Mutating a nanobody against a Bacteroidales HTH cro/C1-type domain-containing protein

Target sequence: MNISPTGVAITDRFFEAIEILRSKKKLRGLQTLTRNHGLNYGNVAFIKSHRNTSVLKPEILAYLARDYGISCEWLLLGIGPVFKTVPAKNA

Starting nanobody (VHH), numbered sequentially along the chain: QVQLQESGGGLVQAGGSLRLSCAASGRTDSTKVMGWFRQAPGKEREFVAAVFLVGDITYNADSVKGRFTISRDNAKNTVSLQMNSLKPEDTAVYYCAATRKNYIDIATFEYWGQGTQVTVSS

Modelled complex:
């Protein structure tokens, strides 16, 4: 059964976020993410090449948002900034 | 490798309506989002509306929500912007844009039309 266009788009943005985080040196790569959260790298890597028929577990999106500041709105809807707006903090 | 051509701009009185169209040609099979941006004199180009081409999911900027509607015409690779209840602050050059990315970010839109002027008089 094929994944909906919305589901494919969410998966596309997840992997784009990985590349964005790598380019900004905030994450070394997908394997680092999977190791940090006890996920199977091979399963997530399989999804990368099978986006029309495989779905990410929702919690992997939450890890990007919680741990790396990726916007939930951007991940789920593809609109707004990639990184969530941070309240005025000494960052 | 993708060409975008806008049409439908012009002069209209406040409260009026205008419909913009954008025809895409060339290698359009990997395009994921098409949309409209606008730039008023002395201001930065800003997002207006976009459609995700798979699934036809649309989003509008807050400033035009309820007044503008983006849609895909029955002809493939053509999007339109219906602009109702126009205000003088809608005066701008309107640009059609397209991207192969599956999200809306002005910095990543790869293909741009030459723009069409919309002028709303009071």

All structures and effects on binding below were computed predictions, and none was measured.

In the first candidate, Met34→Val in CDR1 was predicted to strongly disfavor binding. Met34 had no steady contact with the target, yet the variant could not be placed with confidence. The contacts did not explain this, though methionine may have supported the fold beneath the loops. The starting design remained the incumbent.

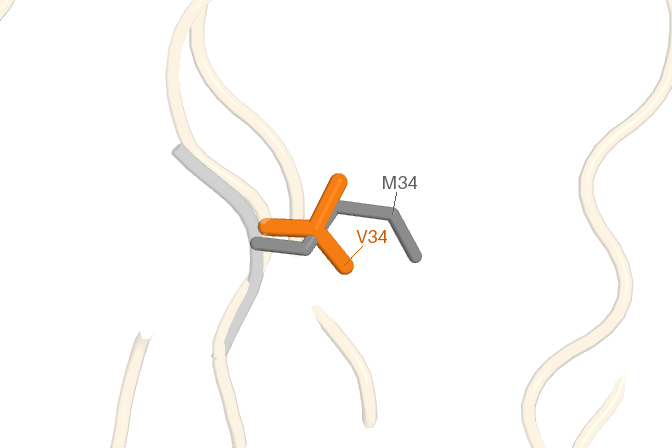
Met34→Val, with no target residue near enough to draw; close-ups show old side chains in gray, new ones in orange and target residues in blue. Throughout, dashed lines are the polar contacts of just the one model drawn; a bond that most other predictions lack is treated as absent in the text.

Evaluated Phe52→Leu in CDR2. This binder was predicted to bind about as strongly as the incumbent. Leucine packed against the target's loop residue Gly78 as phenylalanine had, suggesting that an aromatic ring was dispensable there. The binder's Ile57 gained packing on target Leu77, while its Lys101 lost packing on target Glu16. The mutation was not kept.

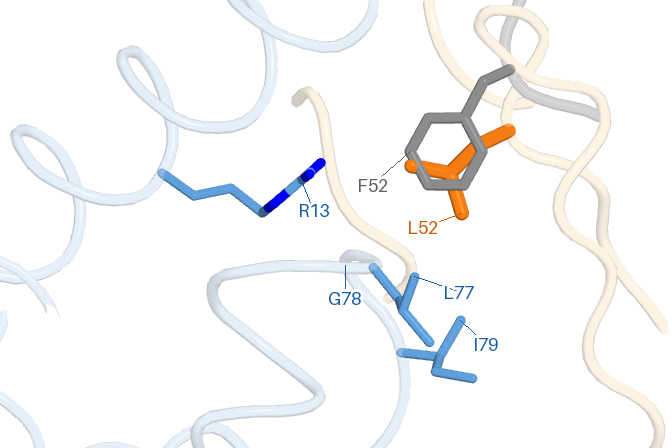
Phe52→Leu beside target Arg13, Leu77, Gly78 and Ile79.

With Tyr59→Thr engineered into CDR2, the nanobody was predicted to be a looser partner. Tyrosine had rested against target Ile79, which the much shorter threonine may have been unable to reach. No reliable pose emerged, and the incumbent stayed.

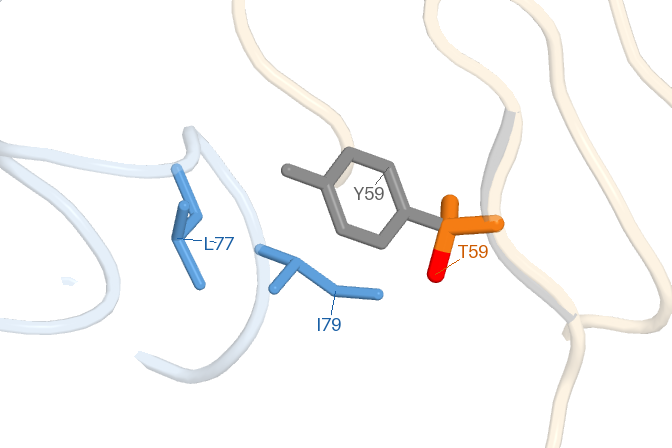
Tyr59→Thr laid onto the earlier pose, near target Leu77 and Ile79.

As a variant of the incumbent, Tyr59→Leu with Asn102→Thr and Ile104→Tyr was a far weaker predicted binder. In CDR3, Asn102 had packed on target Ala9 and hydrogen-bonded to Asp12, with a backbone hydrogen bond to Arg13. Ile104 had made a backbone-to-backbone hydrogen bond with target Gly78. Branching at 102 or bulk at 104 could have unsettled these bonds, but the pose was uncertain and the mutations could not be judged separately.

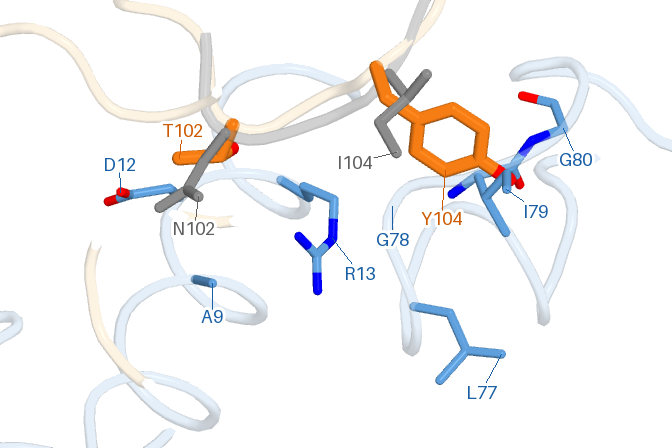
Asn102→Thr and Ile104→Tyr laid onto the earlier pose, with target Ala9, Asp12, Arg13 and Gly78.

Following Phe52→Tyr, Tyr59→Gly and Tyr103→Leu, the binder was expected to hold the target far less tightly. In CDR3, Tyr103 had lain against target Arg13, Glu16, Trp74 and Gly78 and hydrogen-bonded to Glu16. Leucine offered neither a flat ring nor a hydroxyl, while glycine removed the side chain that had met Ile79. Either loss was a plausible cause, as was the added hydroxyl at 52, and no dependable complex was modelled.

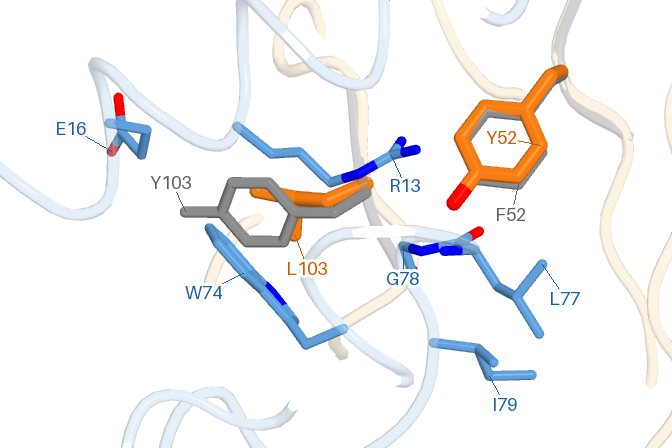
Tyr103→Leu and Phe52→Tyr laid onto the earlier pose, with target Arg13, Glu16, Trp74 and Gly78.

Together, Ile57→Val, Tyr59→Ala and Ile104→Thr were predicted to disfavor binding. Ile57, in CDR2, had only grazed target Thr6, while Tyr59 and Ile104 had engaged the target's Gly78–Ile79 loop. Each replacement removed nonpolar surface, which may have loosened that side of the interface. The placement was uncertain, and the starting design remained the incumbent.

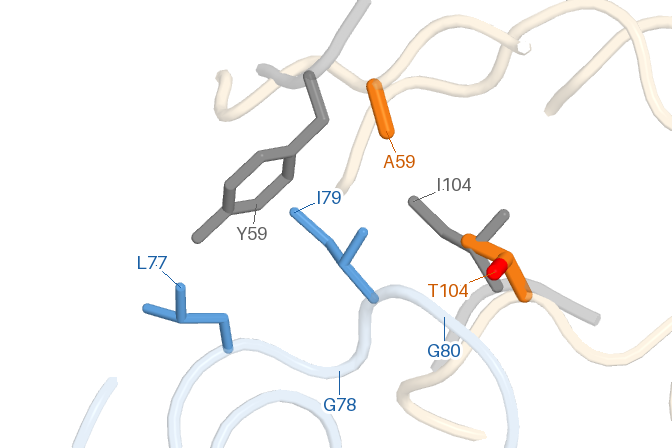
Ile104→Thr and Tyr59→Ala near target Leu77, Gly78, Ile79 and Gly80.

Evaluated Val54→Ala in CDR2. This binder was predicted to bind much more strongly than the incumbent. Alanine preserved valine's packing on Pro5, in a target helix, and the binder's Asn102 gained packing on target Asp12. A lone methyl group apparently sufficed against the rigid proline ring, and shedding the branch may have let the nanobody settle more snugly. This candidate became the incumbent.

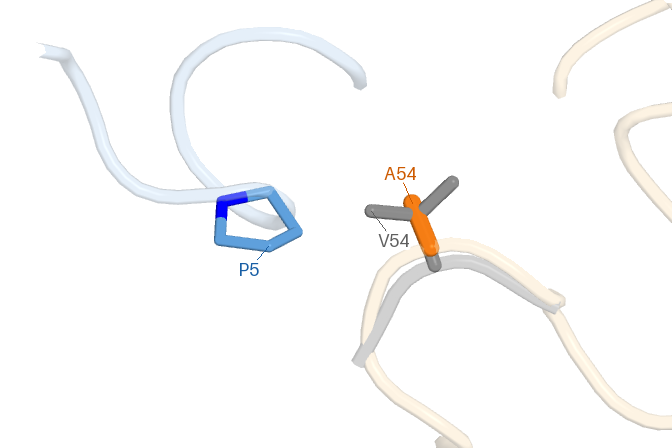
Val54→Ala beside target Pro5.

With Phe52→Glu, Gly55→Arg and Tyr103→His introduced, the nanobody was expected to be a far looser partner. Glutamate put a charge where phenylalanine had packed on target Gly78, and arginine added bulk where CDR2's Gly55 had brushed target Pro5. Histidine kept a ring at 103 but lacked tyrosine's reach, possibly forfeiting the bond to target Glu16. With no trustworthy pose and no mutation isolated, the cause stayed open.

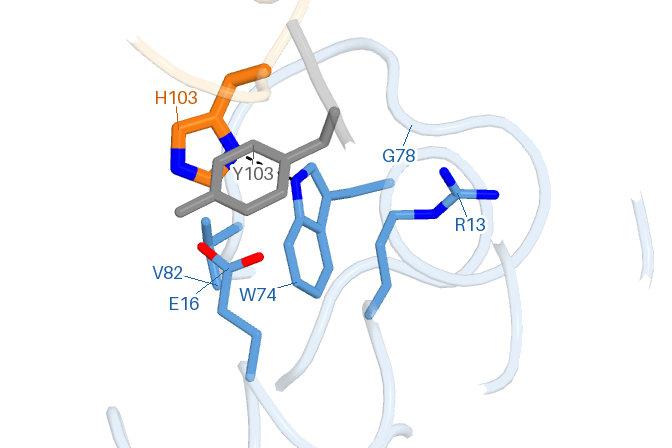
Tyr103→His among target Arg13, Glu16, Trp74 and Gly78.

The candidate carrying Asn102→Arg, Tyr103→Val and Ile104→Ser was a much weaker predicted binder than the incumbent. This CDR3 stretch had linked the target's Ala9–Glu16 helix to its Gly78 loop. Arginine could in principle pair with target Asp12, but it was much longer than asparagine and would have lain near target Arg13, while valine could hardly cover tyrosine's footprint. The model found no convincing arrangement.

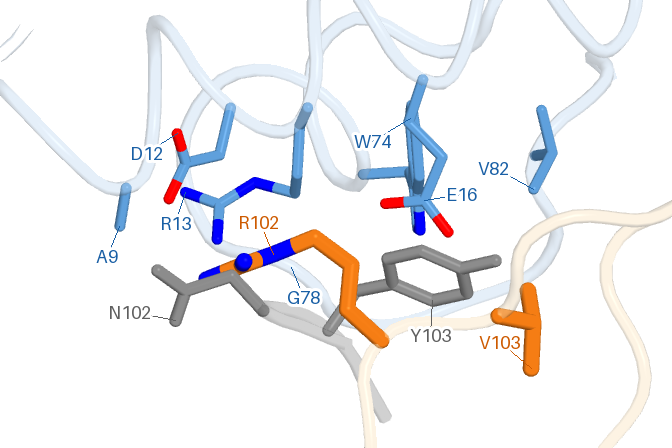
Asn102→Arg and Tyr103→Val with target Ala9, Asp12, Arg13, Glu16 and Trp74.

After Lys32→Thr, Tyr103→Lys and Ile104→Val, the binder was predicted to bind far less tightly, and its pose was unresolved. Threonine could not reproduce the salt bridge from CDR1's Lys32 to target Asp12. Lysine at 103 might have complemented target Glu16, but it had no ring to lay against Arg13 and Trp74. The trim at 104 was conservative, though its share of the effect was unknown.

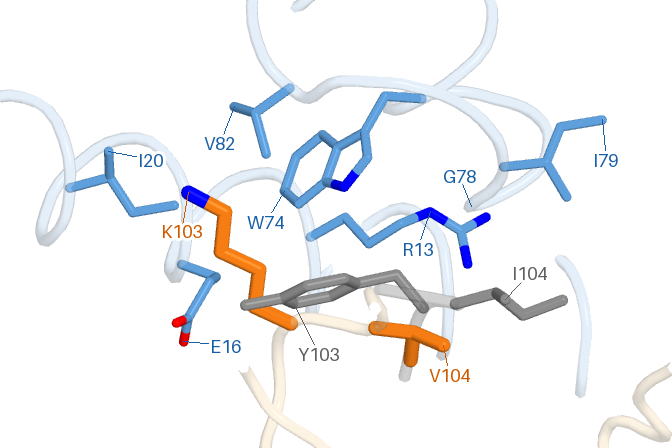
Tyr103→Lys and Ile104→Val laid onto the earlier pose, with target Arg13, Glu16, Trp74 and Gly78.

Ala54→Val, Lys101→Leu and Ile106→Val together weighed heavily against predicted binding, leaving no credible pose. The first restored the less favorable valine beside target Pro5. The second removed the CDR3 charge that had formed a salt bridge with target Glu16. Ile106, also in CDR3, had no steady contact. Because the reversion alone could have cost a great deal, the value of Lys101 was not established.

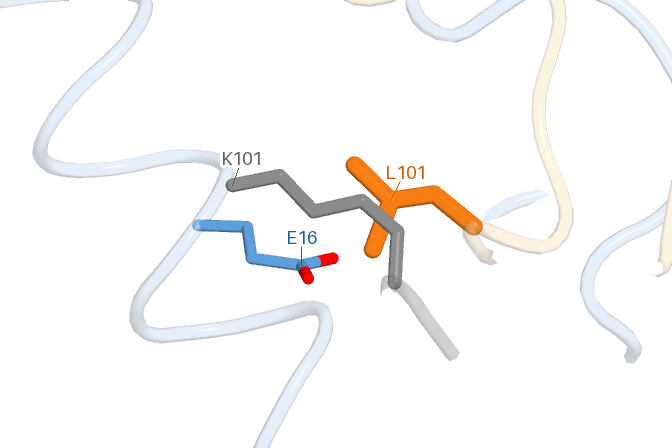
Lys101→Leu beside target Glu16.

Evaluated Phe52→Trp. This binder was predicted to bind far more weakly than the incumbent and could not be positioned reliably. Phenylalanine and leucine had both fitted against target Gly78, so the larger indole probably exceeded the available room. The incumbent still carried only Val54→Ala.

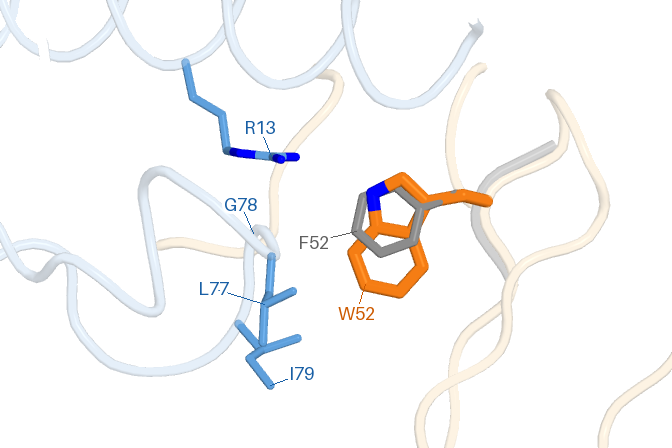
Phe52→Trp laid onto the earlier pose, near target Arg13, Leu77, Gly78 and Ile79.

With Tyr59→Phe in place, the nanobody was modelled as a looser partner. The ring still packed on target Ile79, but the binder's Asn102 lost its packing on target Asp12. Tyrosine's hydroxyl had shown no hydrogen bond to the target, so its contribution may have been indirect. Nonpolar contact with Ile79 evidently did not fully explain the preference for tyrosine, which was retained.

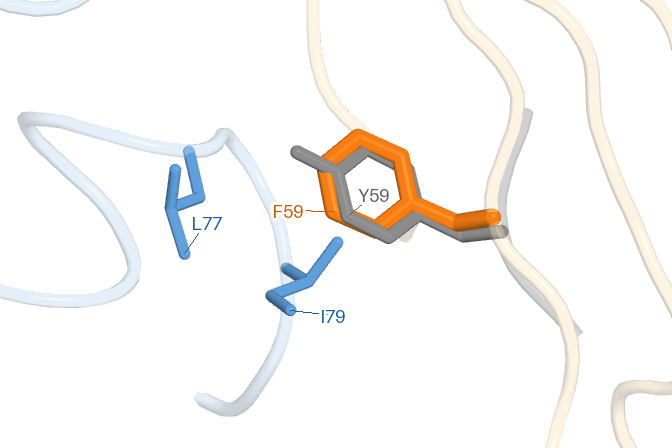
Tyr59→Phe beside target Leu77 and Ile79.

The variant combining Thr31→Val, Phe52→Leu and Ile106→Glu was a stronger predicted binder. Neither position 31 in CDR1 nor position 106 contacted the target steadily, before or after. Leu52 gave up the packing on target Gly78 and only skimmed Arg13 and Leu77. The binder's Ile57 gained packing on target Leu77, as it had with Phe52→Leu alone.

Meanwhile, the binder lost the Lys32 salt bridge to Asp12, the Tyr59 packing on Ile79 and the Asn102 packing on Asp12. These contacts did not account for the gain, and Phe52→Leu had been neutral in the starting design, so no single mutation could be credited. All three were carried into the new incumbent.

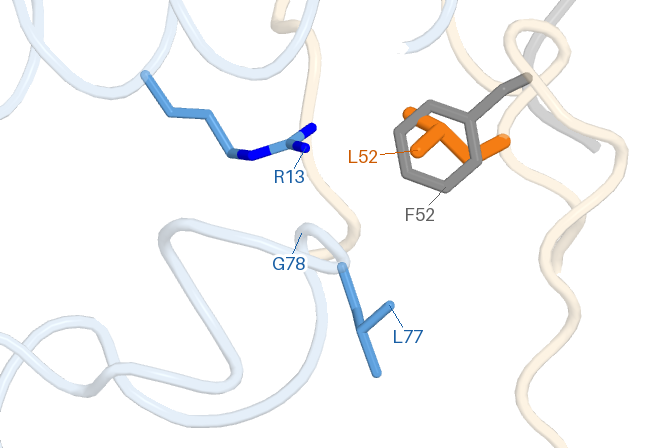
Phe52→Leu near target Arg13, Leu77 and Gly78.

Following Tyr59→Lys, Asn102→Thr and Tyr103→Ser, the binder was expected to bind much less tightly, and no clear pose was obtained. Tyr59 had by then been only lightly touching target Ile79. Threonine replaced the amide at target Asp12, and serine was too small to span Arg13, Glu16, Trp74 and Gly78. Disruption of CDR3 seemed the likelier cause, though it was not isolated.

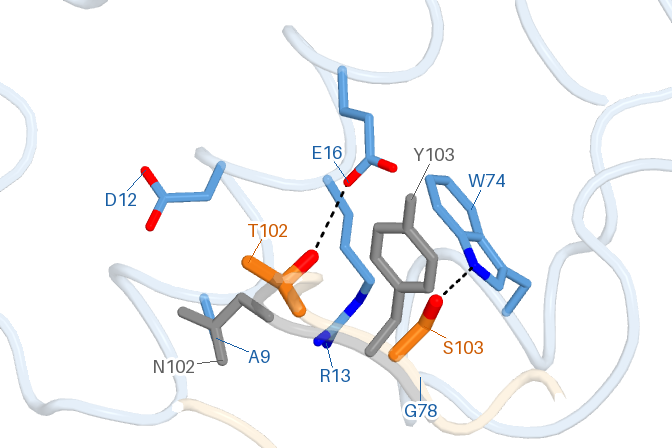
Tyr103→Ser and Asn102→Thr with target Ala9, Asp12, Arg13, Glu16 and Trp74.

On its own, Asn102→Ser was predicted to disfavor binding. Serine kept the hydrogen bond to target Asp12 and the backbone bond to Arg13, and it packed on Asp12, but the packing on Ala9 disappeared. Asparagine probably suited this helix face because it supplied both a hydrogen-bond donor and enough length to reach Ala9. The incumbent stayed.

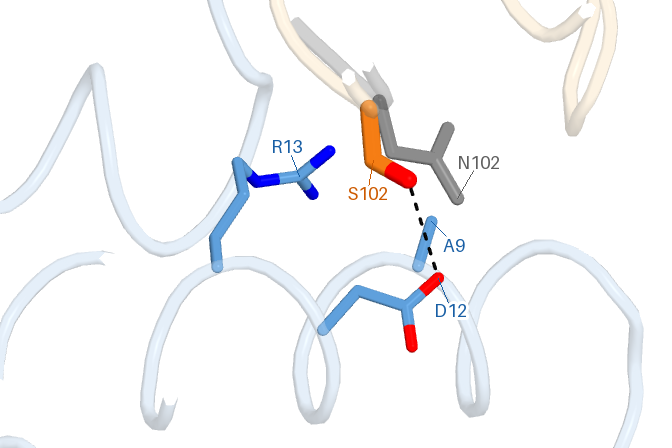
Asn102→Ser beside target Ala9, Asp12 and Arg13.

The best design overall carried Thr31→Val, Phe52→Leu, Val54→Ala and Ile106→Glu. It had a confidently modelled interface and was predicted to bind far better than the starting nanobody.

Final sequence: QVQLQESGGGLVQAGGSLRLSCAASGRTDSVKVMGWFRQAPGKEREFVAAVLLAGDITYNADSVKGRFTISRDNAKNTVSLQMNSLKPEDTAVYYCAATRKNYIDEATFEYWGQGTQVTVSS

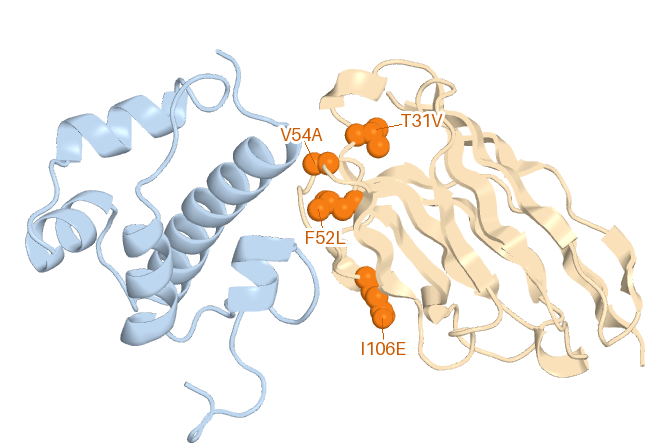
The whole final complex, with the target pale blue, the binder pale orange and side chains differing from the start as orange spheres.

For this target, the predictions favored an interface carried by binder positions 101–104: lysine pairing with target Glu16, asparagine meeting Ala9 and Asp12, tyrosine spanning Arg13, Glu16, Trp74 and Gly78, and the Ile104 backbone bonding to Gly78. Only Asn102 was tested alone, so the case for its neighbors rested on their contacts and on combined mutations.

In CDR2, the predictions favored a small alanine at 54 against target Pro5, a moderately sized hydrophobic residue at 52, and tyrosine at 59, with nonpolar Ile57 resting on target Leu77. The Lys32 salt bridge appeared dispensable. They argued against tryptophan at 52, valine at 54, threonine or phenylalanine at 59, serine at 102, combinations that replaced Tyr103, and valine in place of Met34, even though that methionine made no steady contact with the target.